The surface covered by the binder, a nanobody, centred on a helix near the C-terminus of the target, an ASCH domain-containing protein, and extended over the flanking loops to neighbouring parts of the fold. All structures and outcomes were computed rather than measured, so every effect on binding should be read as a prediction.

Target sequence: MEYRVRAKFVLKKLPAFYQVLVDGTVANQKPDGAEIVSSMKQAKITGPDTIEWFETCYCPSPLKHERETVYDEYLENIETDLVQERGEIEGDSFWSFLEIHSKT

Starting nanobody sequence: EVQLVESGGGLVQAGGSLRLSCAASGFTVGDYFMDWYRQAPGKQRVVVASIKTDGVTVYSNSVKGRFTISRDNAKNTVYLQMNSLKPEDTAVYYCAALKFSEDDNLIKYWGQGTQVTVSS

Folding the sequences together gives this model.
Amino acid sequence: MEYRVRAKFVLKKLPAFYQVLVDGTVANQKPDGAEIVSSMKQAKITGPDTIEWFETCYCPSPLKHERETVYDEYLENIETDLVQERGEIEGDSFWSFLEIHSKT
Amino acid sequence: EVQLVESGGGLVQAGGSLRLSCAASGFTVGDYFMDWYRQAPGKQRVVVASIKTDGVTVYSNSVKGRFTISRDNAKNTVYLQMNSLKPEDTAVYYCAALKFSEDDNLIKYWGQGTQVTVSS
Repeated sequence: MEYRVRAKFVLKKLPAFYQVLVDGTVANQKPDGAEIVSSMKQAKITGPDTIEWFETCYCPSPLKHERETVYDEYLENIETDLVQERGEIEGDSFWSFLEIHSKT
Repeated sequence: EVQLVESGGGLVQAGGSLRLSCAASGFTVGDYFMDWYRQAPGKQRVVVASIKTDGVTVYSNSVKGRFTISRDNAKNTVYLQMNSLKPEDTAVYYCAALKFSEDDNLIKYWGQGTQVTVSS
């Protein structure tokens, strides 16, 4: 299943979020940790504090595991839409924003 | 009225230098995080440098050591000194101002961009 996901990032949480995304904490998490890191590297900023990305999930509930283990800790207002295929998302790189704005 | 105006772009040979300026009006640059973004042809727009309200500077790995962001509060202007330019630095460069409220809502303003072209 392909999902278009939208969420609000929280600026004060970005240092901790970036840390777990780059230090292996998320990447080593099974079954979906590597996909979570890849999703954040591909995520686009589509509003002042809004990010969007595509995620493949086979869960009974959309992104249930990813939300419970990572996304709900660091992101707010998560919305998921089932899509037939990945399209294009216009926006700025969230990953470059993370790299810059995660330094305290 | 908030306005950001970039200038200083142009054509330069590889190995050369340029200094970009971002003149702000309608707000005080020292109260905002000031970012430089760039967008290369066919690529997504990325942040390459930031100067925070306390003056701390941060750079992407692609420009660290070659680019320097600075701020002149008296002129309400932010600069990007770009040295050792490479063809891959060819992009439209945008200035942005960021401020977050106590509720963590992000306020962001954009300039119109200035073209930088680095020839080999």

Residues were numbered sequentially along each chain, without an antibody numbering scheme. In the starting design, binder framework residues Tyr37, Arg45 and Trp110 lay against target Asp92, while binder Val47 rested on the target helix at Ser96, Phe97 and Ile100. Each trial was built on and compared with the working design, the best up to that point.

Trial 1 made L98W in CDR3, where the leucine lay against target Phe97. The predicted affinity of the variant came out behind that of the working design. No reliable binding pose emerged, possibly because the indole was too large for the space beside the target's ring.

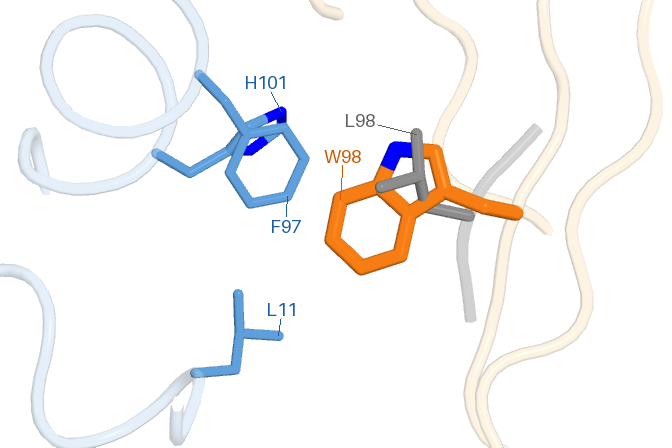
L98W is shown with target Leu11, Phe97 and His101, with the old side chain in gray, the new one in orange and target residues in blue. Each close-up shows one of several predicted models, with close polar atoms joined by dashes; only those that persist from model to model count as bonds in the text.

Trial 2, K52T, replaced a CDR2 lysine that only grazed target His101 and Lys103. In the modelling, the edit appeared to compromise binding severely. The variant could not be placed with confidence. Such light contacts did not explain so large a loss, although the lysine's reach or charge may have mattered.

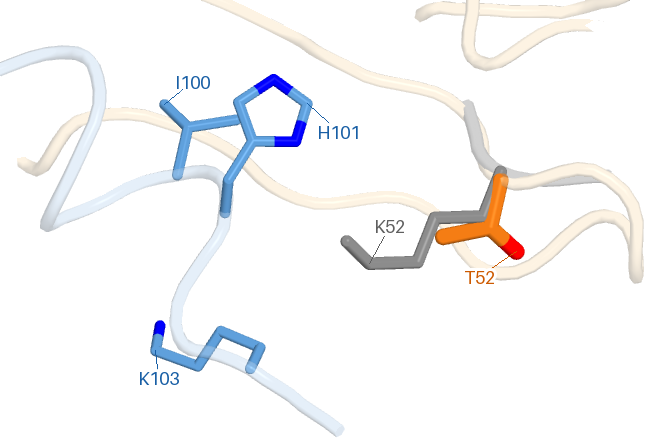
The K52T variant is laid onto the earlier design's pose, beside target Ile100, His101 and Lys103.

Trial 3 introduced L106P at a CDR3 leucine resting on target Pro48. The edit seemed neutral for predicted binding and was not kept. The proline met target Pro48 and Asp49, and binder Phe100 gained contact with target Phe9, suggesting that either nonpolar side chain could cover this loop.

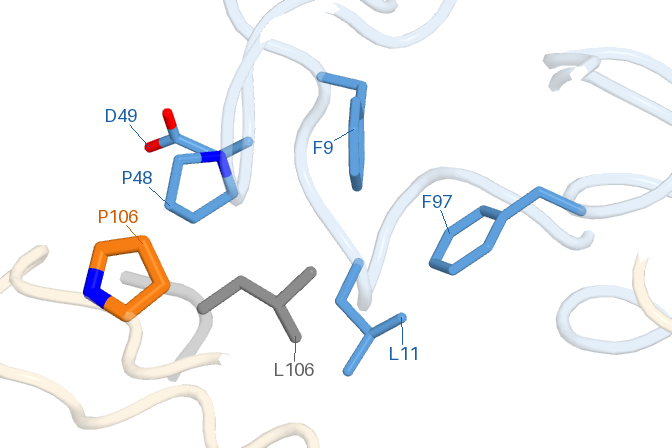
L106P is shown with target Phe9, Leu11, Pro48, Asp49 and Phe97.

Trial 4, D104Y, changed a CDR3 aspartate in marginal contact with target Lys8, Lys12 and Asp49. Computed affinity held steady, and the aspartate stayed. The tyrosine only brushed target Lys8 and Asp49, while binder Phe100 gained contact with target Phe97. The position was probably too peripheral for a ring to bury much surface.

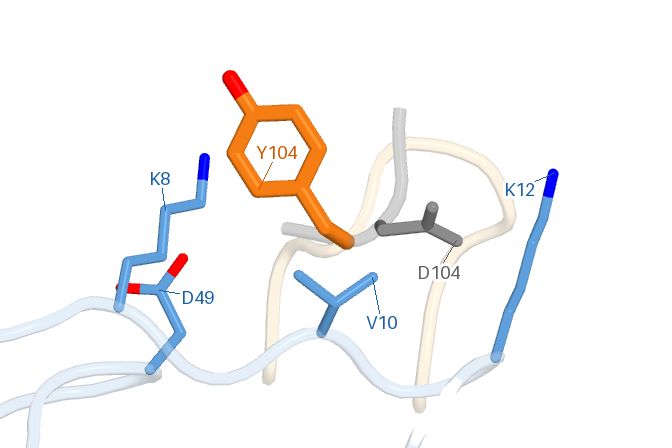
D104Y is shown with target Lys8, Val10, Lys12 and Asp49.

Trial 5 made D35I in CDR1, where the aspartate formed a hydrogen bond with target His101. As a result, much of the predicted affinity was lost. No dependable pose was found. Isoleucine's side chain cannot form hydrogen bonds, so it probably deprived the histidine of a polar partner.

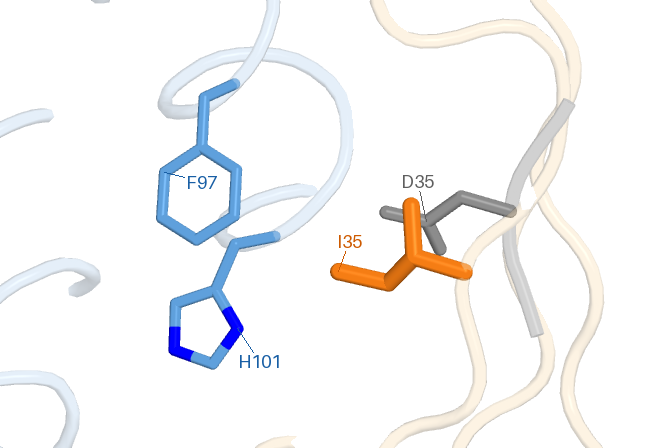
D35I is shown with target Phe97 and His101.

Trial 6, D35L, exchanged the same partner of target His101 for leucine. Set against the working design, its modelled affinity came out far behind. The binding geometry was again uncertain, which pointed to the missing carboxylate more than to the branching of its replacement.

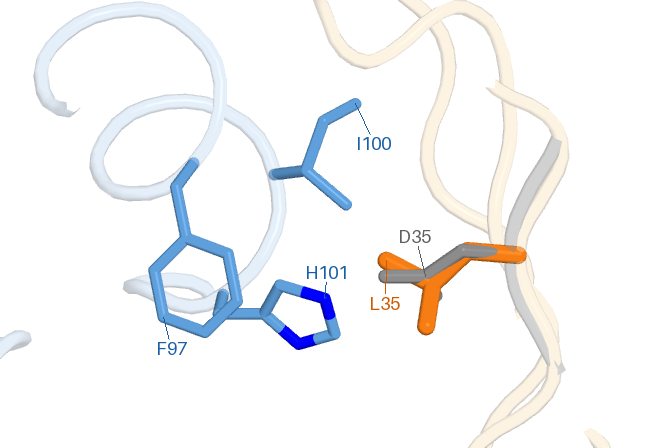
The D35L variant is laid onto the earlier design's pose, beside target Phe97, Ile100 and His101.

Trial 7, K52D, reversed the charge of the lysine at the fringe of target His101 and Lys103. According to the calculations, this appeared to weaken binding greatly. The variant had no convincing pose. Repelling target Lys103 was thus unlikely to be the binder lysine's main effect, and aspartate, like threonine, lacked its length and amine.

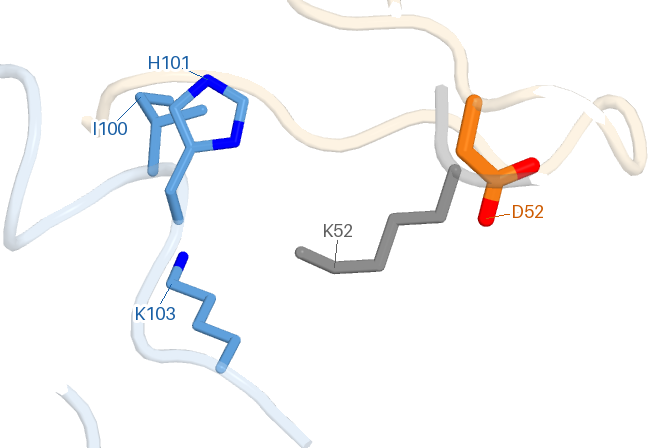
K52D is shown with target Ile100, His101 and Lys103.

Trial 8 made D104S at the aspartate that skimmed target Lys8, Lys12 and Asp49. The edit seemed to make no difference to predicted binding and was set aside. Serine made only faint contact with target Val10. As with tyrosine, the result suggested that the negative charge earned little from the nearby lysines.

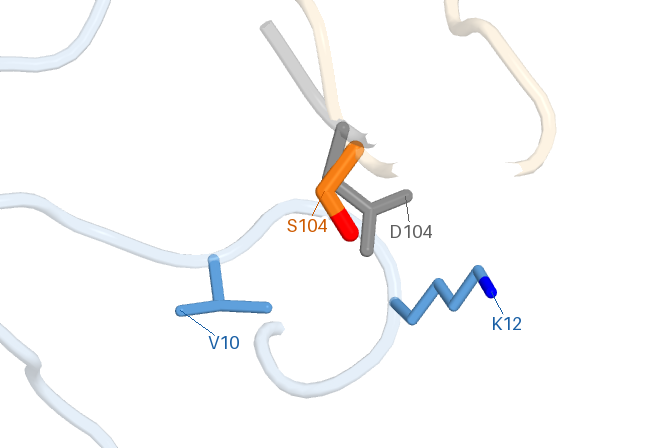
D104S is shown with target Val10 and Lys12.

Trial 9, D35N, put an amide in place of the carboxylate bonded to target His101. Predicted affinity declined sharply. No trustworthy pose was obtained, even though asparagine is similar in size and can form hydrogen bonds. Together with isoleucine and leucine, this implied a need for the charge or stronger accepting ability of aspartate.

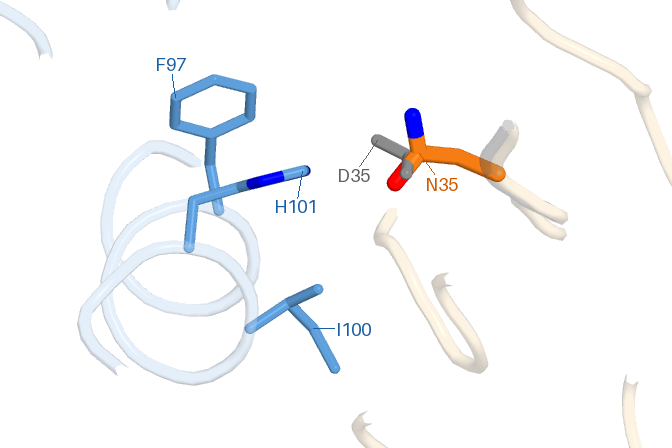
The D35N variant is laid onto the earlier design's pose, beside target Phe97, Ile100 and His101.

Trial 10 introduced D103S at a CDR3 aspartate that scarcely reached target Lys8. Computed affinity was neither gained nor lost, and the edit was dropped. The serine had no persistent contact with the target, consistent with a position facing mostly solvent.

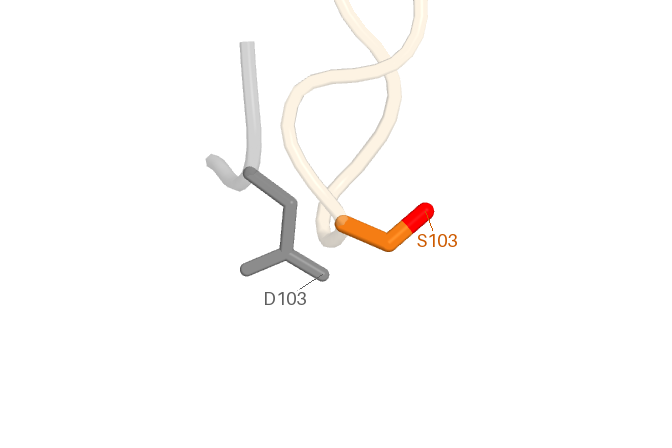
D103S is shown with the old binder laid onto the new pose and no target residue close enough to be drawn.

Trial 11, Y59N, replaced a CDR2 tyrosine lying at the edge of target Ile100. The variant came out even with the working design in predicted affinity, and tyrosine was retained. Asparagine touched the same residue just as lightly, so the ring probably contributed little to the interface.

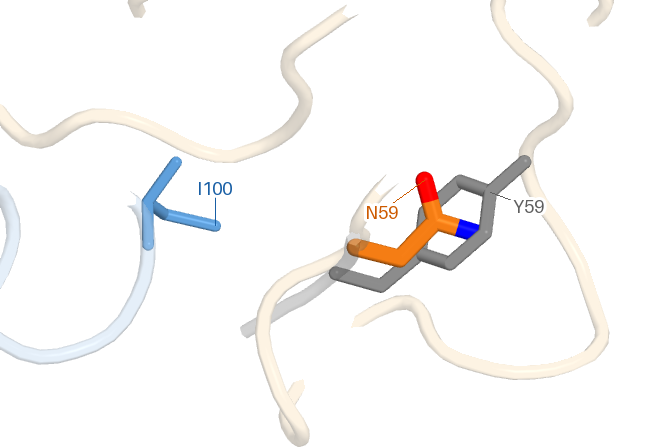
Y59N is shown with target Ile100.

Trial 12 made S50G at a CDR2 serine in light contact with target Ile100 and His101. In the modelling, the edit appeared to compromise binding, leaving the starting sequence as the working design. The variant's placement was uncertain. Glycine may have loosened the backbone or left a small gap, but the contacts did not establish a cause.

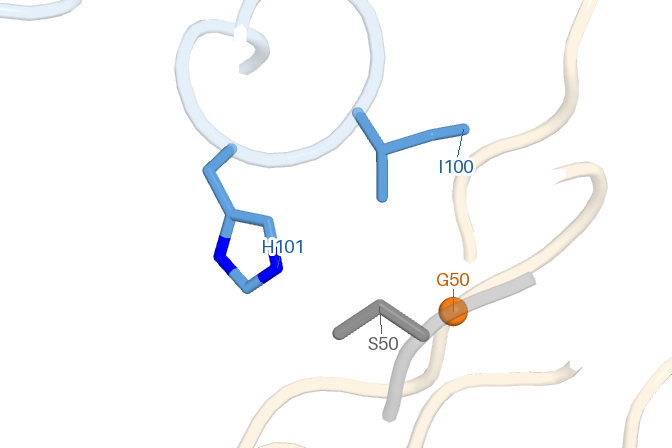
S50G is shown with target Ile100 and His101.

Trial 13, K108V, changed a CDR3 lysine that brushed target Phe97. The edit seemed to help predicted binding, and the variant became the working design. The valine made no lasting target contact, and binder Trp110 lost its contact with target Asp92, so the contacts did not explain the gain. Removing a flexible, charged side chain from beside a nonpolar patch was one possible reason.

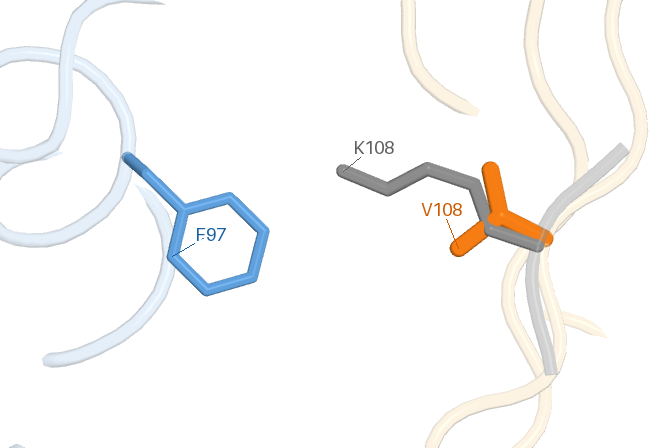
K108V is shown with target Phe97.

Trial 14, F100Y, added a hydroxyl to the CDR3 phenylalanine that lay against target Leu11. Modelled affinity improved, and the edit was carried forward with K108V. The tyrosine preserved the packing and formed a hydrogen bond to the backbone of target Leu11. The gain probably came from satisfying a main-chain polar group without giving up the ring's nonpolar contact.

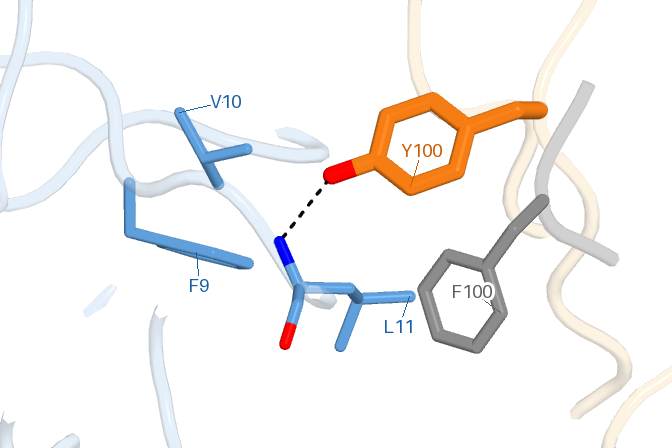
F100Y is shown with target Phe9, Val10 and Leu11.

Trial 15 made Y59W at a tyrosine whose backbone, in the current working design, was hydrogen-bonded to target Lys103. The edit brought neither gain nor loss in predicted affinity and was not adopted. Tryptophan kept the same bond. A main-chain contact needs no particular side chain, which fitted the earlier tolerance of asparagine.

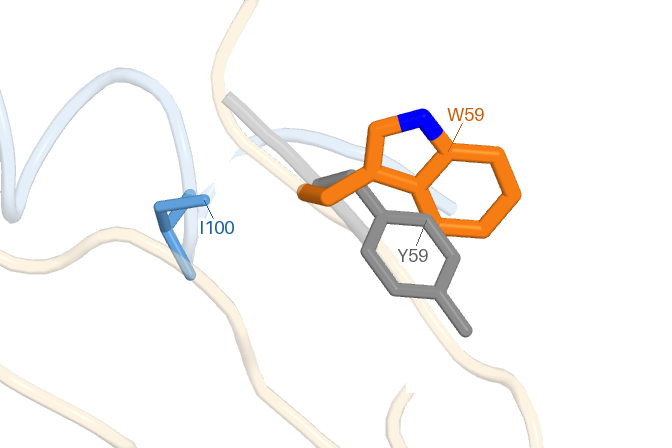
Y59W is shown with target Ile100.

Trial 16, F33I, replaced a CDR1 phenylalanine that rested on target His101. The variant's computed affinity came out ahead, and the edit joined the working design. Isoleucine only grazed target Leu11 and His101, but binder Lys52 exchanged a hydrogen bond to the backbone of target Lys103 for one to target His101. The smaller side chain may have made room for the lysine to reach the histidine.

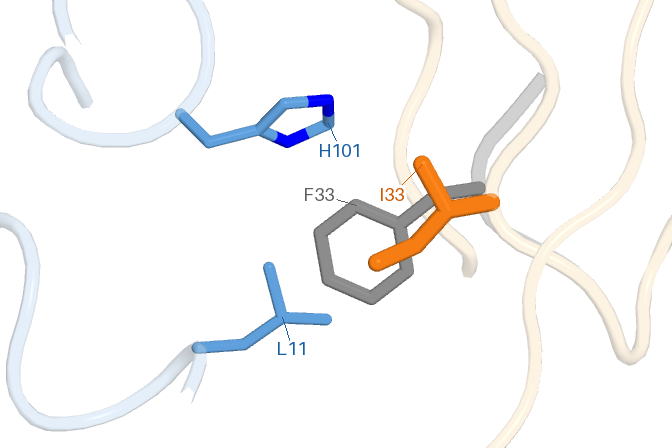
F33I is shown with target Leu11 and His101.

Trial 17 introduced V56T at a CDR2 valine just within reach of target Thr104. According to the calculations, the edit appeared to be neutral for binding, and valine stayed. Threonine made the same slight contact, suggesting that polarity mattered little for similarly shaped residues at this rim.

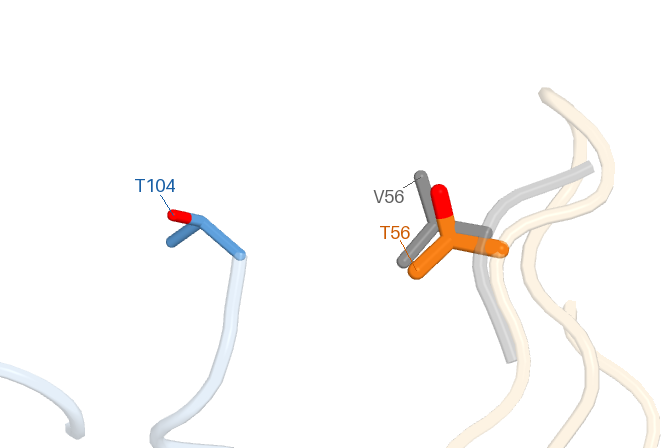
V56T is shown with target Thr104.

Trial 18, K52S, replaced the lysine now hydrogen-bonded to target His101. The edit seemed to hurt predicted binding and was not kept. Serine had no sustained contact with the target, presumably because it was too short. Lost reach or positive charge would also fit the results for threonine and aspartate.

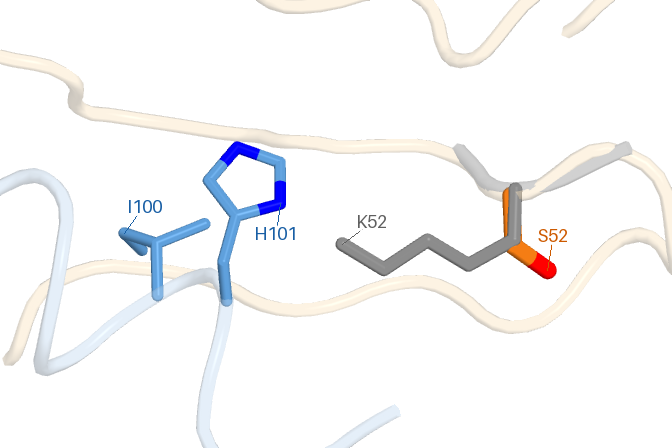
K52S is shown with target Ile100 and His101.

The best design overall was F33I+F100Y+K108V. It ranked far above the starting design in predicted binding, and its interface was modelled with confidence.

Final nanobody sequence: EVQLVESGGGLVQAGGSLRLSCAASGFTVGDYIMDWYRQAPGKQRVVVASIKTDGVTVYSNSVKGRFTISRDNAKNTVYLQMNSLKPEDTAVYYCAALKYSEDDNLIVYWGQGTQVTVSS

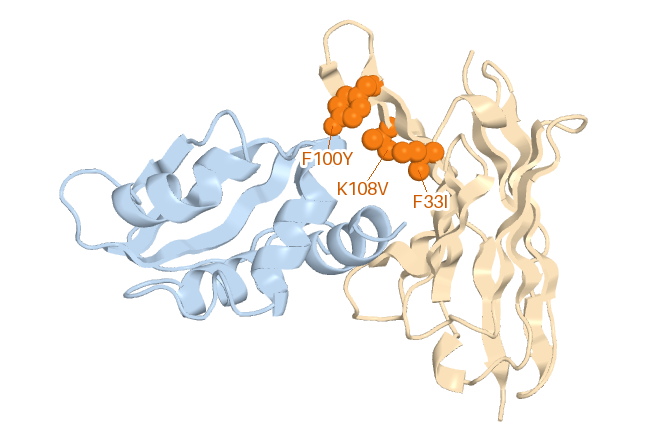
The whole final complex is shown with the target in pale blue, the binder in pale orange and the side chains that differ from the start as orange spheres.

Taken together, the predictions favored a binder that met target His101 with two charged hydrogen-bonding partners, Asp35 and Lys52. Nearby, they preferred isoleucine to phenylalanine at binder position 33, and serine to glycine at 50. In CDR3 they favored leucine at 98 against target Phe97, tyrosine at 100 to both pack against and bond to target Leu11, and valine over lysine at 108. In the final complex, binder Val108 lay against target Pro48, and binder Leu106 covered target Phe9, Pro48 and Asp49.

The framework carried much of the remaining interface. Binder Arg45 formed a salt bridge with target Asp92 and a main-chain hydrogen bond with target Ser93, flanked by binder Tyr37, Gln44 and Val46. Binder Val47, along with Val58 of CDR2, supplied nonpolar contact to the target helix. These positions were not varied, so their importance was inferred from the structures alone.

The predictions disfavored uncharged residues at binder position 35, even asparagine, as well as shorter replacements for lysine at 52, tryptophan at 98 and glycine at 50. Binder positions 56, 59, 103, 104 and 106 tolerated the substitutions tried but yielded no predicted gain.